Biochemist: The target is the UPF0301 protein DCZ13_11020 from a Porticoccaceae bacterium.

Target sequence: MNSQKTSADTTTDCLRGQLLIAMPGLVGSTFANTVVYICEHTDKGAWGLTVNKQLGAPVSEIFDQFELGYSEYAGARPLLLGGPVHRGQGFVLHRREDDREWEATVAVDEQVNLTASRDIIEAIAADQGPSDNLIILGCAGWSAGQLEEELLANAWLTVPTDADFLFNAPFDQRVAIAAARIGVDLSQLSTSAGHA

Starting minibinder sequence: SMFMSQEDIEEFYKDAKAFLEDVQANGADEAEIQQLKDDIVLAMIFVFFLAKNAKTESSKKLYEQLKELLEAMQDQLEELEAQQ

Co-folded model of the target and the binder:
Amino acid sequence: MNSQKTSADTTTDCLRGQLLIAMPGLVGSTFANTVVYICEHTDKGAWGLTVNKQLGAPVSEIFDQFELGYSEYAGARPLLLGGPVHRGQGFVLHRREDDREWEATVAVDEQVNLTASRDIIEAIAADQGPSDNLIILGCAGWSAGQLEEELLANAWLTVPTDADFLFNAPFDQRVAIAAARIGVDLSQLSTSAGHA
Amino acid sequence: SMFMSQEDIEEFYKDAKAFLEDVQANGADEAEIQQLKDDIVLAMIFVFFLAKNAKTESSKKLYEQLKELLEAMQDQLEELEAQQ
């Protein structure tokens, strides 16, 4: 009857399309001060892309590797570090456009697609790609049950998001803006031990 | 290469399976195990992309089989870690 029913064994809702914000308890990890966009979450694990960390290199380095021409504007855009896993593997997070198809695309949510094929890179270099896009190297991964255990241990805040935040919020403000959406001020949590 | 093909995933699976058999017999260091965990995550991501973009029913079935094999390999690796 209803395909929306879940088993009694499911204890955590799927987090695909949501943000994870690292809580102060994640001190000393590579995820400190990170915002992660979850691209897939099942009982077998999860993976996602950090969306607030820049590599310190422009996207033109990718275009050069593909031997593509590009405008100064397209080439100067920041290249993001998506996480510690396979830093040579590229992903393009972009706003869904119903009139366009790319060779290797999945929908993460109703507004946001993820594409991992050369054709979107070529289009972006030619100023013909989706205007809202992030080019990201590497990803973050969780084994089965690992993300759920970290959530129970309060390592992450979960926050709903949308395309406007993902593509338009300033990178250095993303943690604070996302936390504020659910009424949280992380500066009070992380510095409460030492602050007057 | 920035993108994995079906052939890359199949070759990875074959090599990873041989590595796991060696680990059961001889052990492995933590860095090698972590590298394999990371490689399995990547392979599963690209199988997911291939499955979503498959144009024939036979391709869709193949990618589902690869997904199941990679998931089983993750489980086996987690069991090996728990025994150490």

Structural biologist: The complexes are computer models, and the binding outcomes are predictions drawn from them, not measurements.

Biochemist: Should S1D with F48L go into the affinity-maturation round?

Structural biologist: Yes, the pair is predicted to boost binding and is carried forward. In the binder's N-terminal loop, the Ser1 backbone hydrogen-bonds to target Gln89, whereas Asp1 only brushes target Phe66, Gly88 and Gln89. On helix 2, Leu48 rests on target Val106, as phenylalanine does. Binder Met2 gains target Leu137, but these contacts don't reveal which mutation helps.

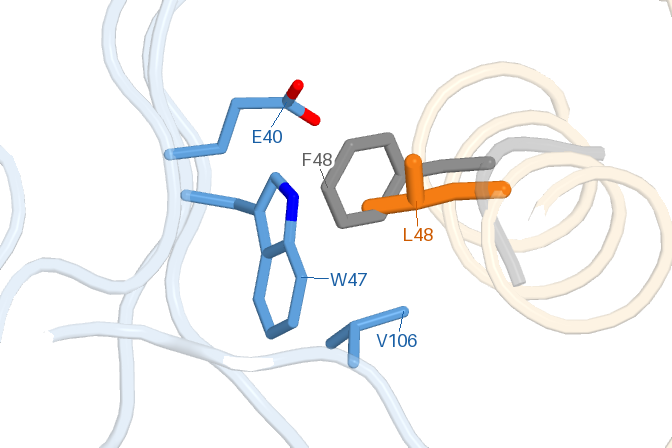
F48L beside target Glu40, Trp47 and Val106, with the old side chain gray, the new one orange and target residues blue. Throughout, dashed lines are the polar contacts of just the one model drawn; the text follows the consensus of the predictions, so the two can differ.

Biochemist: Does the reversal L48F improve, impair or maintain binding?

Structural biologist: It likely improves it, by the predictions. Either side chain meets target Val106, though the larger ring may cover it better. Binder Phe49 also trades target Ala104 and Thr105 for Trp47. The best design so far now carries only S1D, suggesting that aspartate supplies the earlier gain.

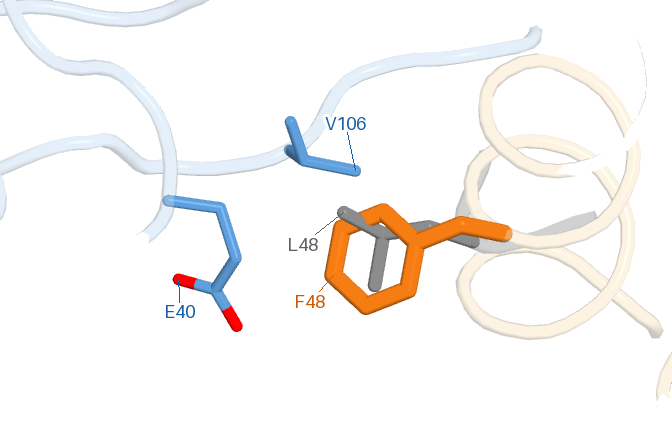
L48F beside target Glu40 and Val106.

Biochemist: Is I9V with L42K deleterious to binding?

Structural biologist: Yes, severely so in the prediction. Binder Ile9, on helix 1, has no lasting target contact, while Leu42, on helix 2, lies against target Val85. Lysine may disturb that hydrophobic contact, but this candidate cannot be placed reliably on the target, so its contacts are unknown.

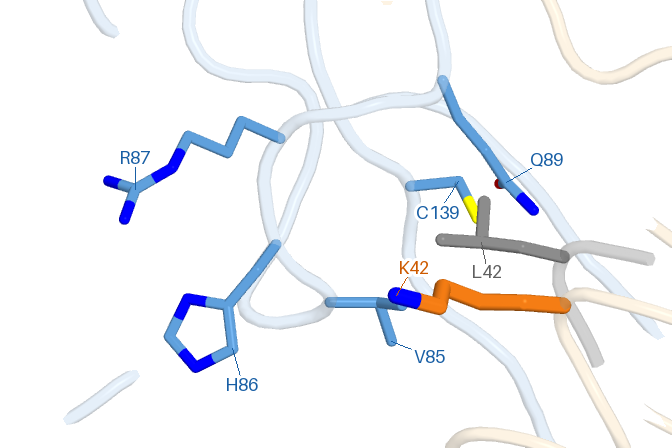
L42K near target Val85, His86, Arg87 and Gln89.

Biochemist: Up, down or flat: binding after D1S with I9V?

Structural biologist: Predicted to go far down. Binder Ser1 makes the backbone hydrogen bond to target Gln89 that Asp1 makes in the best design so far, and residue 9 stays off the interface. However, binder Met2 loses target Phe91 and Leu137, and binder Phe46 loses target Gln89. Undoing the favorable S1D plausibly contributes, though valine may share the cost.

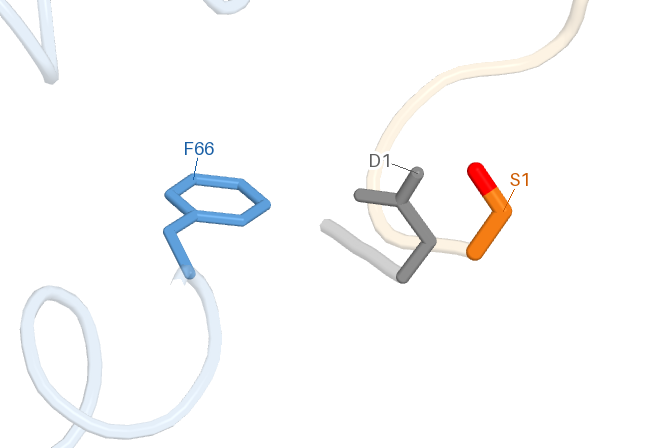
D1S beside target Phe66.

Biochemist: Does L42K alone give stronger binding than the best design so far?

Structural biologist: No, predicted binding weakens greatly. Binder residue 42 shifts from target Val85 to His86, and the binder's loop rearranges: Asp1 loses its bond to target Gln89, Met2 loses target Phe91, and Phe3 trades target Ile121 for Arg118. In this background, a flexible, charged side chain seems a poor substitute for leucine.

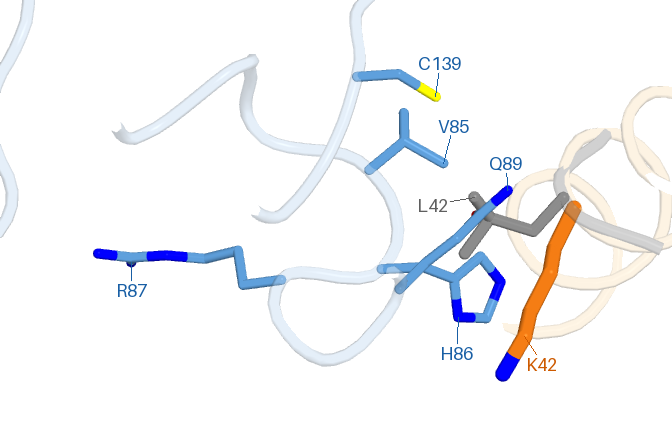
L42K among target Val85, His86, Arg87 and Gln89.

Biochemist: Should L42G with E64K go forward for maturation?

Structural biologist: No, the pair is predicted to undermine binding. With no side chain, binder Gly42 gives up target Val85 and only grazes His86. Glycine may also loosen helix 2. Binder residue 64, on helix 3, has no steady target contact before or after, though its charge reversal could still matter.

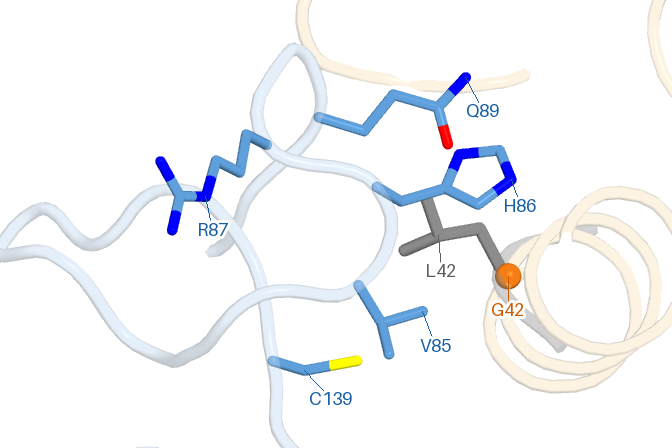
L42G near target Val85, His86, Arg87 and Gln89.

Biochemist: What is your estimate for F49G with K52M?

Structural biologist: They likely impair binding badly, and no dependable complex emerges. Beforehand, binder Phe49 reaches from helix 2 to target Trp47, Phe91, Val106, Leu114, Thr115 and Ala116, a largely hydrophobic patch formed mostly by strands. Binder Lys52 also leans on target Val106. Removing the ring probably leaves that patch uncovered, but methionine's effect is not isolated.

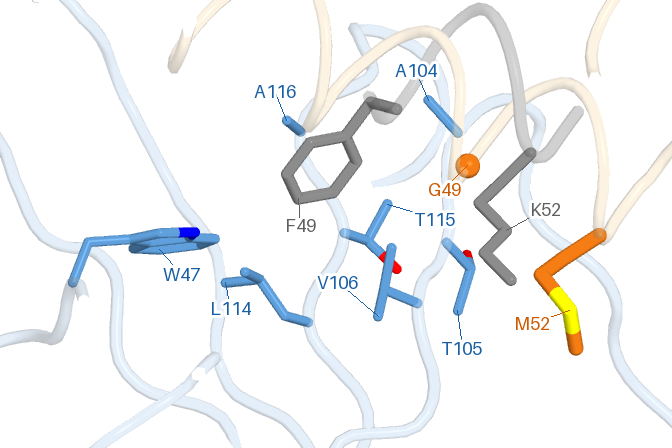
F49G and K52M with target Trp47, Val106, Leu114 and Ala116.

Biochemist: Is D39E deleterious?

Structural biologist: Yes, the predicted loss is large. Binder Asp39, on helix 2, forms a salt bridge with target Arg87, whereas Glu39 lies against target His86 instead. Binder Met2 also loses target Ile62 and Phe91. The charge is unchanged, so the extra methylene probably puts the carboxylate out of position.

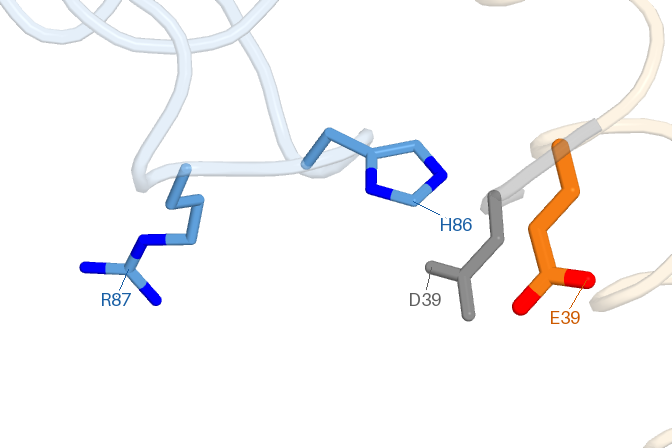
D39E beside target His86 and Arg87.

Biochemist: Is binding up, down or flat after F3W with D38R?

Structural biologist: Sharply down, as computed. In the binder's loop, Phe3 nestles among target Phe66, Gly90, Ala116, Ser117 and Ile121, while Asp38 on helix 2 touches target Val85. Tryptophan may be too bulky, and arginine may be repelled by target Arg87. Both ideas are tentative, since the candidate has no trustworthy bound arrangement.

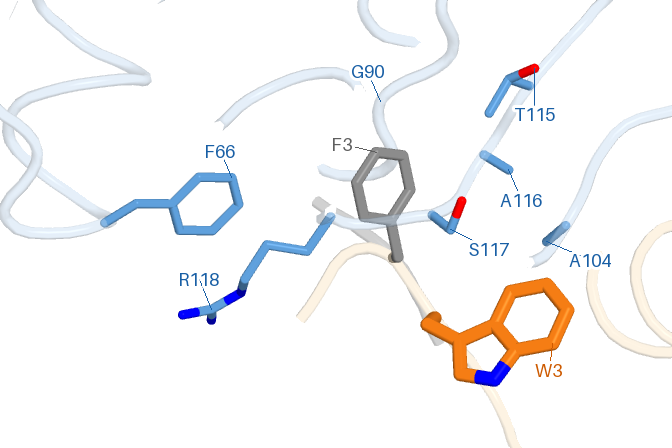
F3W with target Phe66, Gly90, Ala116, Ser117 and Arg118.

Biochemist: Does N53R with E71K strengthen binding?

Structural biologist: No, binding is expected to be much weaker, and the binder's placement becomes uncertain. Binder Asn53, on helix 2, sits against target Glu103, Ala104 and Thr105 and hydrogen-bonds to the Thr105 backbone. The much longer arginine may be unable to reproduce that fit. Binder Glu71, on helix 3, skims target Lys44, so lysine there could add repulsion.

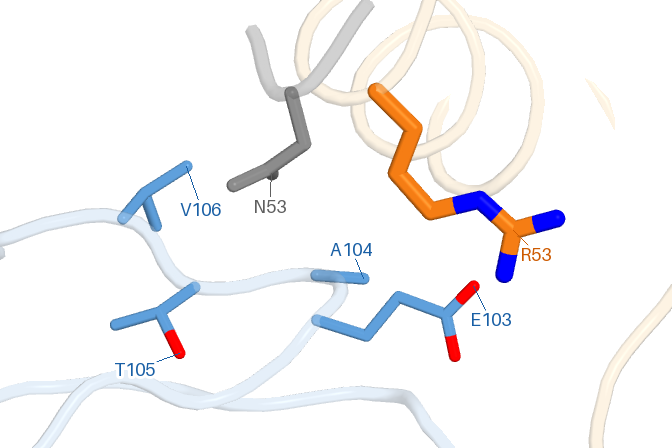
N53R beside target Glu103, Ala104, Thr105 and Val106.

Biochemist: Should I9V, L42K and Q76K enter the maturation round together?

Structural biologist: Yes, they are predicted to boost binding, and all three join S1D in the best design so far. Binder residue 42 again moves from target Val85 to His86, and Val9 stays off the interface. The binder's loop gains backbone hydrogen bonds, from Met2 to target Gln89 and from Met4 to the backbone of target Ala116, although Asp1 loses its own.

Only Q76K separates this candidate from the unfavorable I9V and L42K pair, so it makes the difference in this background. Yet binder residue 76, on helix 3, has no persistent target contact as glutamine or lysine, and the contacts don't explain how it acts.

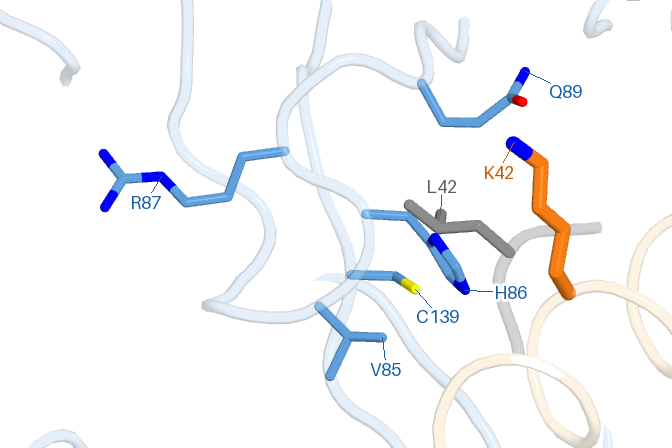
L42K with target Val85, His86, Arg87 and Gln89.

Biochemist: Would F49L improve, impair or maintain binding?

Structural biologist: It is predicted to impair it heavily. Binder Phe49 here spans target Phe91, Ala104, Thr105, Val106, Leu114, Thr115 and Ala116, of which leucine keeps only Val106. Binder Met44 also loses target Trp47. Hydrophobicity alone appears insufficient, and the patch seems to need a broad, flat ring.

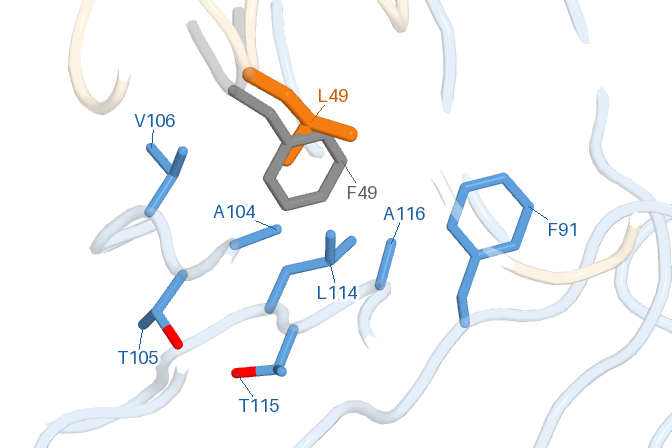
F49L with target Phe91, Ala104, Val106, Leu114 and Ala116.

Biochemist: Is K42L with E71A deleterious?

Structural biologist: No, the pair is predicted to be advantageous, and both are kept. The restored binder Leu42 retains target His86 and adds Gln89. Binder residue 71 has no steady target contact here as either glutamate or alanine. A benefit from leucine would fit the result for L42K alone, but alanine, which favors helices, may also help.

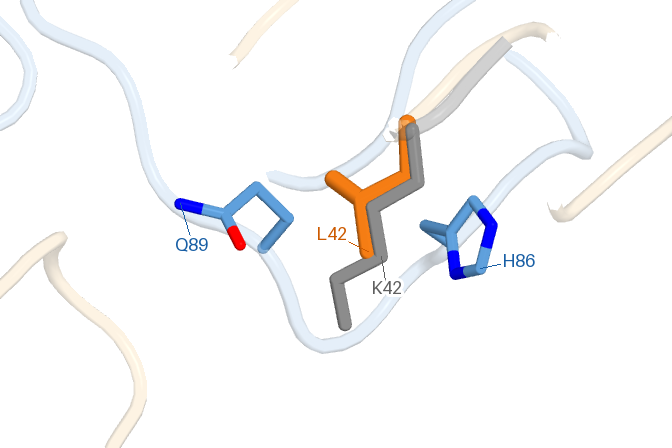
K42L beside target His86 and Gln89.

Biochemist: Up, down or flat with F49W and L77F?

Structural biologist: Far down, the models predict. Binder Trp49 keeps much of the patch but loses target Phe91 and Thr105, suggesting that the larger ring fits less well. On helix 3, binder Phe77 settles against target Ser143, which leucine hardly reaches. That closer contact does not rescue the candidate, and either mutation could carry a cost.

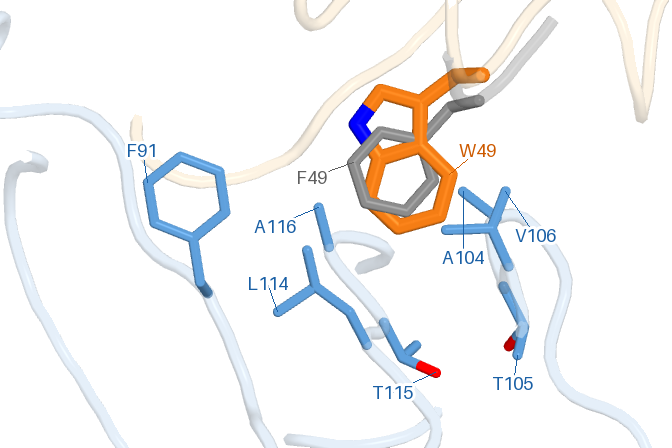
F49W with target Phe91, Thr105, Val106, Leu114 and Ala116.

Biochemist: Do M2F and F49H bring stronger binding than the best design so far?

Structural biologist: No, computed binding is far weaker. Binder Phe2 keeps methionine's backbone hydrogen bonds and its contacts with target Ile62, Phe66 and Leu137, and adds packing against Gly90 and Ile121. Binder His49, however, holds only target Ala104. Its smaller, polar ring is the likelier cause, in keeping with F49L, though neither mutation appears alone.

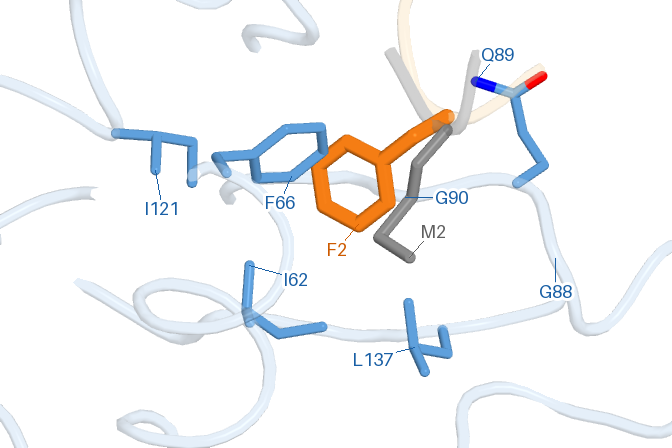
M2F among target Ile62, Phe66, Gly90, Ile121 and Leu137.

Biochemist: Should M4P with F48K go into maturation?

Structural biologist: No, they are predicted to undermine binding severely, leaving no convincing complex. Binder Met4 makes a backbone-to-backbone hydrogen bond with target Ala116, which proline, rigid and lacking an amide hydrogen, could disrupt. Binder Phe48 lies on target Glu40, Trp47 and Val106. Lysine might pair with that glutamate, but would sacrifice the aromatic packing.

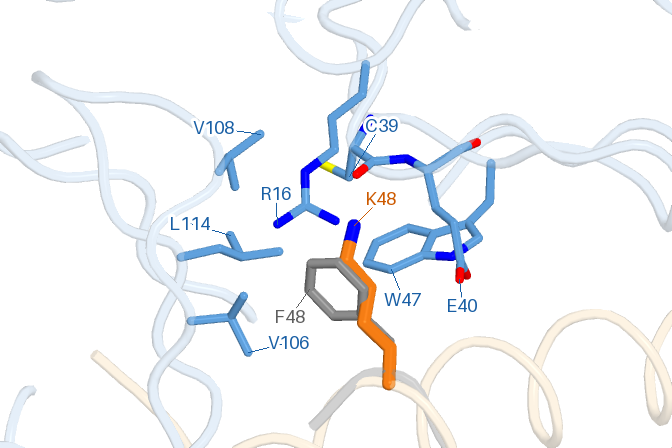
F48K, overlaid on the earlier design's pose, with target Glu40, Trp47 and Val106.

Biochemist: What do you estimate for L42I, I45P and F46L together?

Structural biologist: They likely impair binding, going by the models. All lie on binder helix 2. Ile42 keeps target His86 and gains a backbone hydrogen bond to it, but loses Gln89. Binder Pro45 still meets target Trp47 and Phe91, and residue 46 swaps a glancing contact with target Gln89 for one with His86. Binder Met2 and Met4 lose their bonds to target Gln89 and Ala116, respectively. Proline may distort the helix, but the three effects cannot be separated.

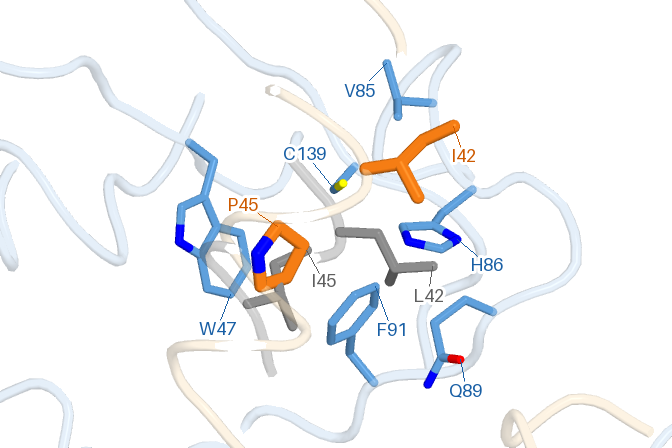
I45P and L42I with target Trp47, His86, Gln89 and Phe91.

Biochemist: Which design is best overall?

Structural biologist: The one carrying S1D, I9V, E71A and Q76K. Its predicted binding is far better than the starting design's, and its interface is modelled with confidence.

Final sequence: DMFMSQEDVEEFYKDAKAFLEDVQANGADEAEIQQLKDDIVLAMIFVFFLAKNAKTESSKKLYEQLKELLAAMQDKLEELEAQQ

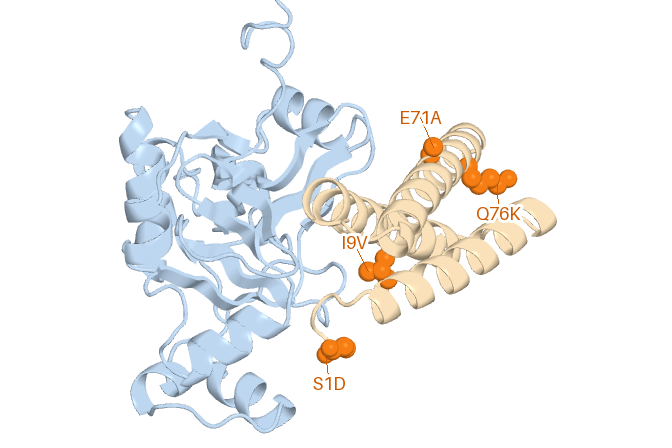
The final complex, with the target pale blue, the binder pale orange and side chains that differ from the start as orange spheres.

Biochemist: What does this target want from a binder?

Structural biologist: The predictions favor a hydrophobic face on helix 2 against the target's strands. Phenylalanine is the clearest preference at binder position 49 and beats leucine at 48, with Met44 and Ile45 alongside on target Trp47. Near the target's Val85 to Gln89 loop, they favor aspartate at binder position 39 and probably leucine at 42. The short amide of binder Asn53 bonds to the target backbone.

The binder's N-terminal loop is the other anchor, with hydrophobic Met2 and Phe3 against target Phe66 and backbone hydrogen bonds from Met2 and Met4. The retained mutations lie outside these main contacts, so gains seem to come from the periphery.

The predictions argue against shrinking binder Phe49 or lengthening Asp39. Less certainly, because the mutations come in combinations, they disfavor tryptophan or histidine at 49, bulkier residues at 3, 38 and 53, lysine at 48, and glycine or proline in the contacting helix or proline in the loop.